Q: The target is a HEPN domain-containing protein from Chloroflexota, possibly just one domain of it: MQEITGEWVDKAESDFAAAHRLMRRREDEPPLVDAVCFHSQQCVEKYLKAFLQEHNVRFEYKHPLEPLLGQCLSLDASFEELRQDVVGLEGYAVAVRYPGAKVTDEMAERALAAAVRVRAFIHAKLGLDQPSTPKGA

The starting binder is a nanobody of 112 residues: EVQLVESGGGLVQAGGSLRLSCVASGIDISEAFLAWYRQPPGNERDWVATILFFIRLYADSVKGRFTVSRDNAKNTLYLQMNSLEPEDTATYYCWDDENKIWGQGTLVTVSS

Backbone model:
């Protein structure tokens, strides 16, 4: 895996960790569902970019998810299985940006689930799908 | 320190059921990103199921037969395995993705 691809993966993992942490319930506040949706979308965006980077495919940094998915599909048709997740995430990202749109707990759940699925899919494509052997093994 | 301890493995006939447990300490299981993996004899570890909040994901080979769940009061993750097949024979591990910690594993043997 290229060093620059690993940097994209690291950034995507930071967004995933943020989404996970923001979904946690705290005594003094509800989950931050808008931010969960945002970071879930960012995680997916960066994982798609990581795949394109590993295959030396040029992309623009401010790309919406659907064009990035289209580029991935040109390389590997199995990315079609991610289409519903990508479309859903794009809709949630729009809802997060407008004050009148309400982000629900269900939307945050679906966004995070999409991020989990895309993360696992891209990990497999990059050869990252096997967790390391337990320490001291 | 985070620790995960699996139990509930054993010998079961094909078509049977088992429930595996993973008792966690050092983390709040209700919010943890946890998974079950299995390692068939002589093979690599394969992903089985993932739980994160109310998200439940399953490998295609176990969909409809296995169910992941948790009991927050006991800080315990479960894997309910139904309609077991000989191909399900493996050592089963729980995994904490955030802390990168494995349990010690519990052996499941499915006889025909």
């Amino acid at each position: 895996m290229q060093e620059i691809t690993g940097e994209w993966v690291d950034k995507a993992e930071s967004d995933f960790a943020a989404a996970h942490r923001l979904m946690r319930r705290r005594e003094d506040e509800p989950p931050l569902v808008d931010a969960v949706c945002f970071h879930s979308q960012q995680c997916v965006e960066k994982y798609l970019k990581a795949f394109l980077q590993e295959h030396n495919v040029r992309f623009e940094y401010k790309h919406p998810l659907e064009p990035l998915l289209g580029q991935c599909l040109s390389l590997d048709a199995s990315f079609e299985e991610l289409r519903q997740d990508v479309v859903g995430l794009e809709g949630y990202a729009v809802a997060v940006r407008y004050p009148g749109a309400k982000v629900t707990d269900e939307m945050a759940e679906r966004a995070l689930a999409a991020a989990v699925r895309v993360r696992a899919f891209i990990h497999a494509k990059l050869g990252l799908d096997q967790p390391s052997t337990p320490k001291g093994a | 320190e985070v620790q995960l301890v699996e139990s509930g493995g054993g010998l079961v006939q094909a078509g049977g059921s088992l429930r595996l447990s993973c008792v966690a300490s050092g983390i709040d299981i209700s919010e943890a990103f946890l998974a079950w993996y299995r390692q068939p004899p002589g093979n690599e570890r394969d992903w089985v199921a993932t739980i994160l909040f109310f998200i439940r994901l399953y490998a295609d080979s176990v969909k409809g037969r296995f169910t992941v769940s948790r009991d927050n009061a006991k800080n315990t993750l479960y894997l309910q395995m139904n309609s077991l097949e000989p191909e399900d024979t493996a050592t089963y591990y729980c995994w904490d993705d955030e802390n990168k910690i494995w349990g010690q594993g519990t052996l499941v043997t499915v006889s025909s």

Where do they meet?

A: Mostly on the target's helices. Numbering each chain sequentially, binder F33 in CDR1 and L52, F53, I55 and L57 in CDR2 cover a patch that includes target F16, H20, M23, L112, A113 and V116. In CDR3, binder D97 and E98 form salt bridges with target R119 and R24, while the framework meets a loop around target P131. All structures and outcomes here are computed, and none is a measurement.

Q: Is the effect of E31D/F54V on affinity enhancing, neutral or detrimental?

A: Enhancing, in the prediction. Binder E31 lies against target R24 and hydrogen-bonds to the backbone of R25. The shorter aspartate gives up that bond and forms a salt bridge with R24. At binder position 54, valine touches target E109 as phenylalanine did. The new charge pair may help, but the substitutions arrive together, so neither can take the credit. This becomes the working design.

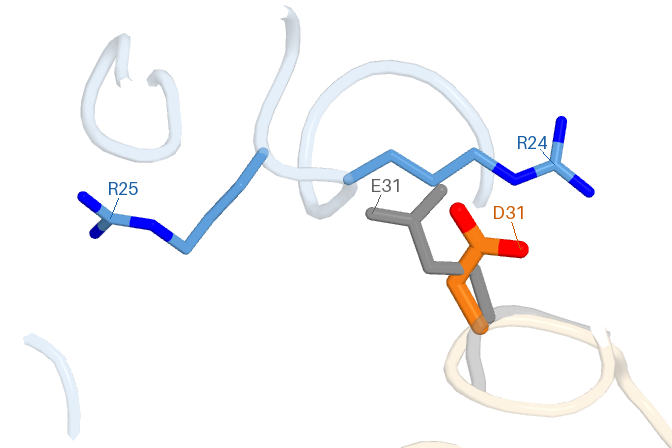
E31D beside target R24 and R25, with the old side chain in gray, the new one in orange and target residues in blue. Here and below, any dashes link polar atoms that lie close in one sampled model; the text counts only contacts that most of the models share.

Q: Does the L57V variant gain or lose affinity?

A: It is predicted to gain a great deal. Leucine at this CDR2 position rests on target V116 and R117. Valine keeps both and adds A113, and the nanobody shifts its pose. Framework W47 now meets target R117 and A120, and Y37 meets D129, while binder W95 and W102 lose contacts with target P131 and P134, and D31 loses its backbone hydrogen bond to H20. The smaller side chain plausibly lets the binder settle better against the helix. The working design now carries E31D/F54V/L57V.

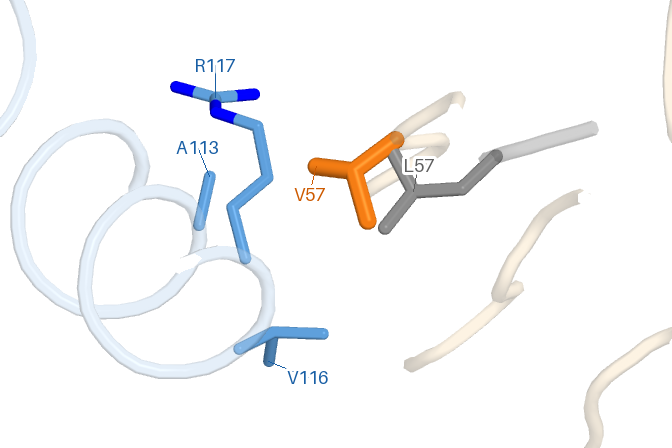
L57V with target A113, V116 and R117.

Q: Does L52I show enhanced affinity over the working design?

A: No, the computed affinity is diminished. Binder L52 in CDR2 touches target H20 and L112. Isoleucine keeps only H20, and binder V54 loses target E109. Isoleucine is the same size as leucine but branches nearer the backbone, so shape may be what matters here. Leucine stays.

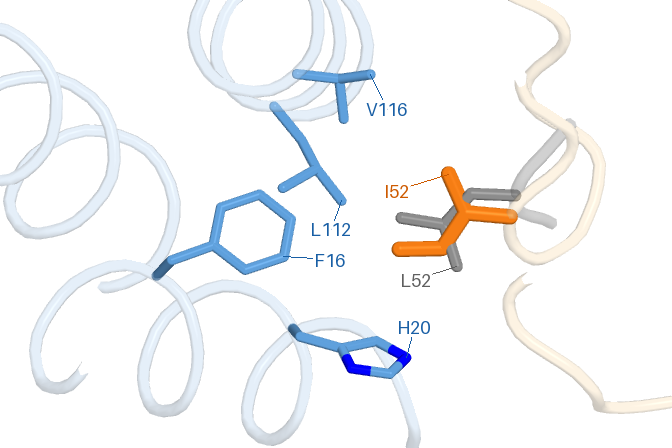
L52I among target F16, H20, L112 and V116.

Q: If I drop L52I/I55V from the panel, would I miss a better binder?

A: No, predicted binding declines. This time binder I52 reaches target F16, H20 and L112, so a missing L112 contact at that position cannot be the whole problem. Shortening binder I55, also in CDR2, keeps target E109 and A113 but gives up L112. Since L52I is unfavorable alone, the valine's own effect is unclear. Neither is kept.

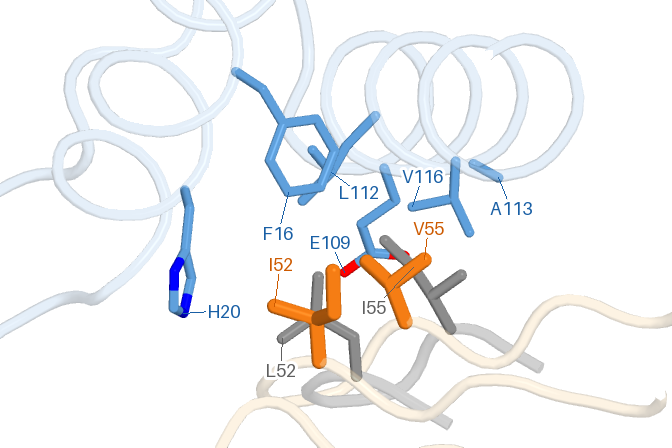
L52I/I55V with target F16, H20, E109, L112, A113 and V116.

Q: Relative to the working design, is D31N/L52I a tighter or a looser binder?

A: Looser, as modelled. Neutral asparagine still lies against target R24 but loses the aspartate's salt bridge and backbone hydrogen bond to it. Binder I52 misses target L112, and binder V54 leaves E109. Losing the charge could hurt, though L52I might account for the decline by itself. Both are set aside.

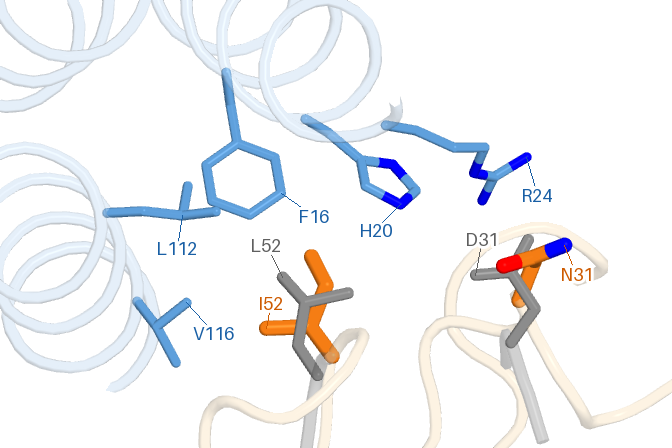
D31N/L52I near target F16, H20, R24, L112 and V116.

Q: How does V54D bind compared with the working design?

A: About equally well, by prediction. Binder V54 touches target E109, and aspartate replaces that contact with a negative charge close to the glutamate's own. Repulsion might be expected, so the lack of a clear penalty suggests that this position contributes little. Valine remains.

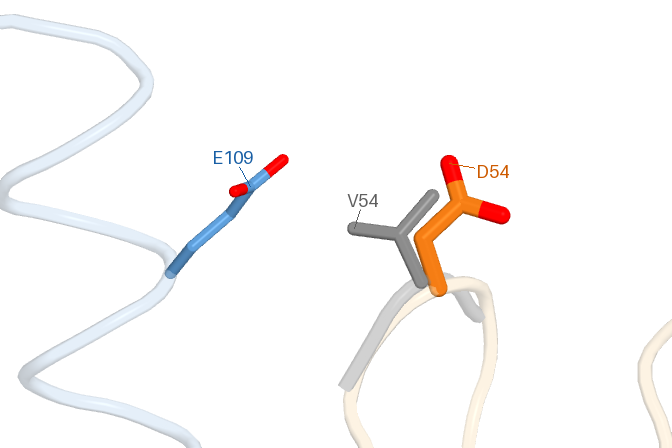
V54D next to target E109.

Q: How would you classify D31E/L52I: enhancing, neutral or detrimental?

A: Detrimental to predicted affinity. Glutamate preserves the salt bridge with target R24, though not the aspartate's other contacts with it. Binder I52 again misses target L112, and V54 loses E109. Keeping the negative charge does not rescue a design containing L52I, and neither substitution goes forward.

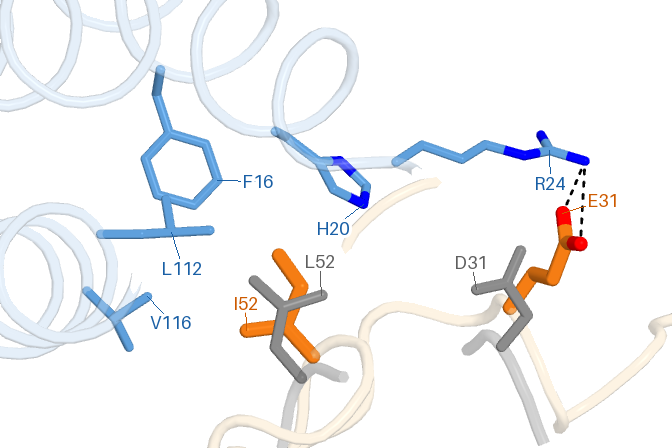
D31E/L52I with target F16, H20, R24, L112 and V116.

Q: Tell me whether E98W gains or loses affinity.

A: The model has it losing affinity. In the working design, binder E98 in CDR3 leans on target H20 and pairs with R24. Tryptophan keeps the H20 contact but cannot form the salt bridge, and binder I55 loses target E109. The charge seems more useful here than a large aromatic surface, so glutamate stays.

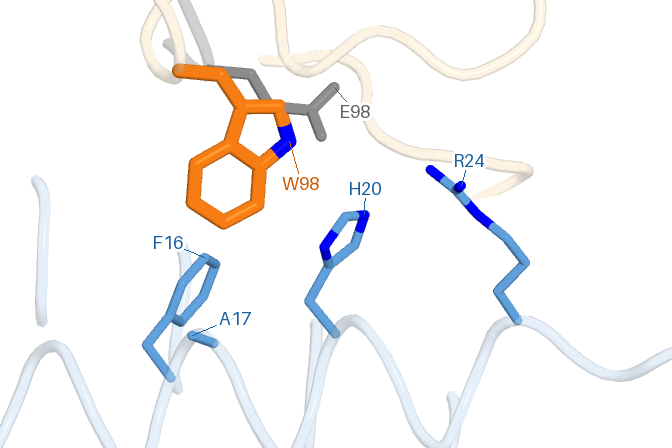
E98W near target F16, A17, H20 and R24.

Q: Is affinity enhanced by D31Y?

A: No, it is predicted to fall sharply. Binder D31 holds target R24 through a salt bridge, a backbone hydrogen bond and close packing, whereas tyrosine only grazes it. A bulky, uncharged ring appears to be a poor replacement for a carboxylate beside this arginine. Aspartate is retained.

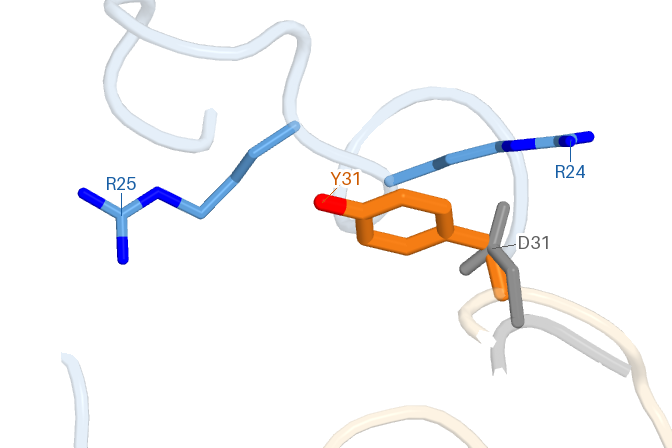
D31Y beside target R24 and R25.

Q: I'm tempted to skip L52M/E98D. Would that cost me a better binder?

A: No, binding is expected to weaken. Methionine keeps the leucine's contacts with target H20 and L112 and adds F16. Binder D98, however, has no stable contact with the target, so the salt bridge to R24 is gone. Aspartate may simply be too short. That would agree with E98W, but the pair does not reveal what methionine does alone. The working design is unchanged.

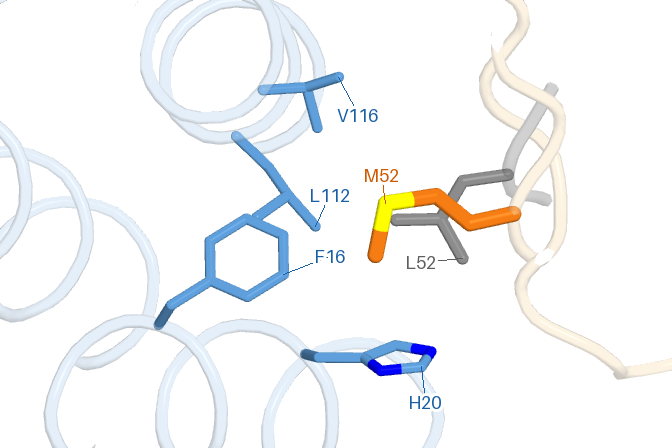
L52M among target F16, H20, L112 and V116.

Q: Is L52F tighter or looser than the working design?

A: Much looser, according to the prediction. Phenylalanine keeps target H20 and L112 and extends to M23 and R24, and binder F33 gains target V116. Meanwhile binder I55 and D60 lose target E109 and E81, respectively. The ring may crowd its neighbor, binder F53, which covers the same target residues. Touching more of the target need not mean fitting it better, and leucine stays.

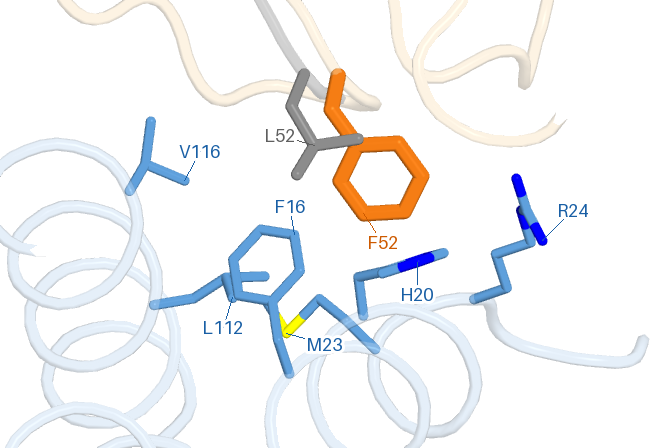
L52F with target F16, H20, M23, R24, L112 and V116.

Q: Describe how Y58W binds compared with the working design.

A: Its computed binding is about the same. Binder Y58 in CDR2 only brushes target R117, and the tryptophan variant makes a backbone hydrogen bond to that residue. The new bond brings no clear benefit, and the larger ring seems to have little to engage. Tyrosine is kept.

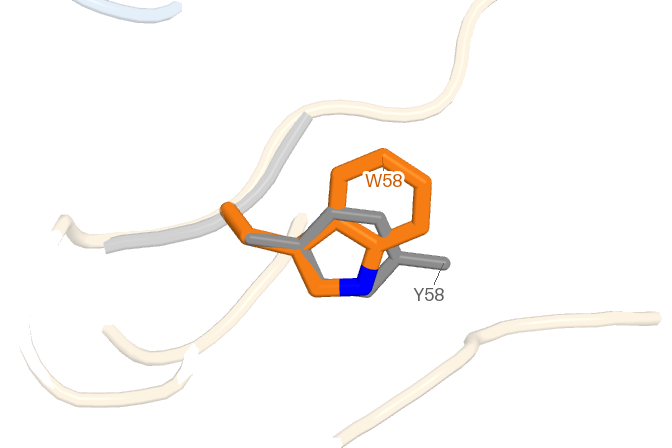
Y58W, with no target residue near enough to be drawn.

Q: Is D31E alone enhancing, neutral or detrimental?

A: Neutral, as predicted. Glutamate retains the salt bridge to target R24 without the aspartate's packing or backbone hydrogen bond, and binder K63 comes near the like-charged target R117. Either acid appears to serve, which points to L52I as the liability in D31E/L52I. It also cautions against crediting the earlier E31D/F54V gain to aspartate, although the pose has since shifted. D31 remains.

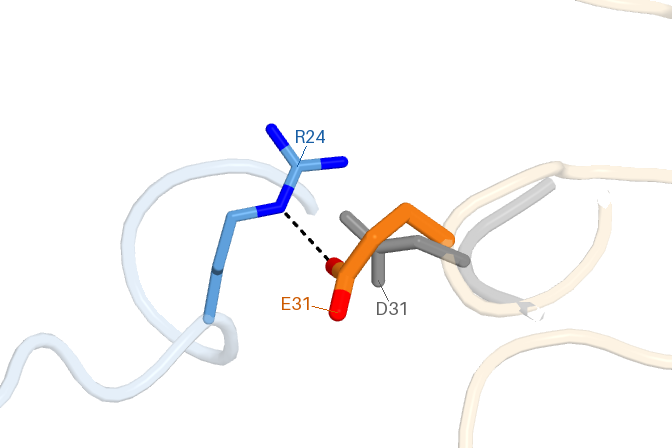
D31E next to target R24.

Q: Does V54H gain or lose affinity?

A: Neither; predicted affinity is essentially unchanged. Histidine makes only faint contact with target E109, where valine rests against it. As with V54D, giving up this packing appears to cost little. The working design keeps valine.

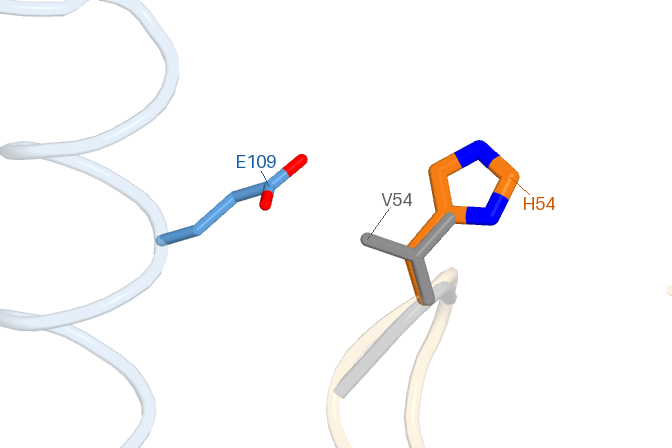
V54H beside target E109.

Q: Does I55M improve on the affinity of the working design?

A: No, modelled affinity is diminished. Methionine touches target E109, L112 and A113, just as isoleucine does. Binder V54 loses E109, but that contact appears dispensable, so the contacts do not explain the decline. Isoleucine stays.

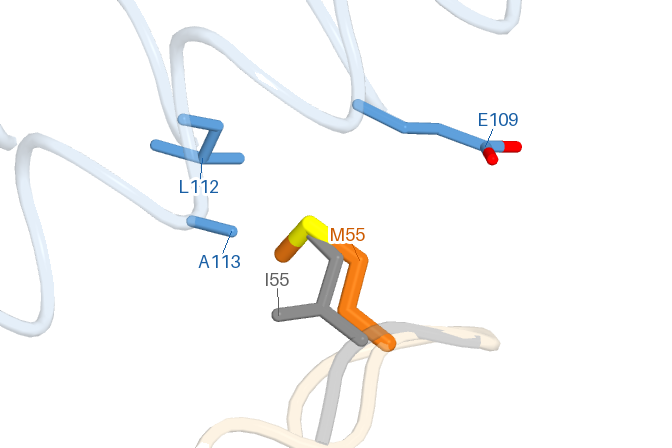
I55M with target E109, L112 and A113.

Q: Which design is best overall?

A: The one carrying E31D/F54V/L57V, which is predicted to bind far better than the start, with a confidently modelled interface: EVQLVESGGGLVQAGGSLRLSCVASGIDISDAFLAWYRQPPGNERDWVATILFVIRVYADSVKGRFTVSRDNAKNTLYLQMNSLEPEDTATYYCWDDENKIWGQGTLVTVSS

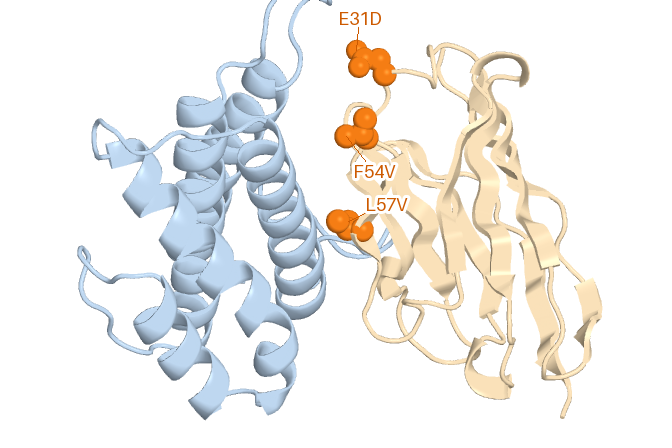
The whole final complex, with the target in pale blue, the binder in pale orange and the side chains that differ from the start as orange spheres.

Q: So what does this target want from a binder?

A: The predictions favor closely fitted hydrophobic side chains on its helices, flanked by acids that reach its arginines. In the binder, that means a compact valine at 57 against target A113, V116 and R117, leucine at 52 against H20 and L112, and isoleucine at 55 against E109, L112 and A113. Target R24 is best served by aspartate or glutamate at binder position 31 and glutamate at 98.

Binder F33, W47 and F53 add aromatic contacts, and D97 pairs with target R119, though none of these is varied here. Binder positions 54 and 58 look tolerant, with valine, aspartate and histidine comparable at 54, and tyrosine and tryptophan comparable at 58.

The predictions argue most strongly against an aromatic ring at binder position 31 or 52. They also disfavor isoleucine at 52, methionine at 55, a return to leucine at 57, and substitutions at 98 that give up the salt bridge to target R24.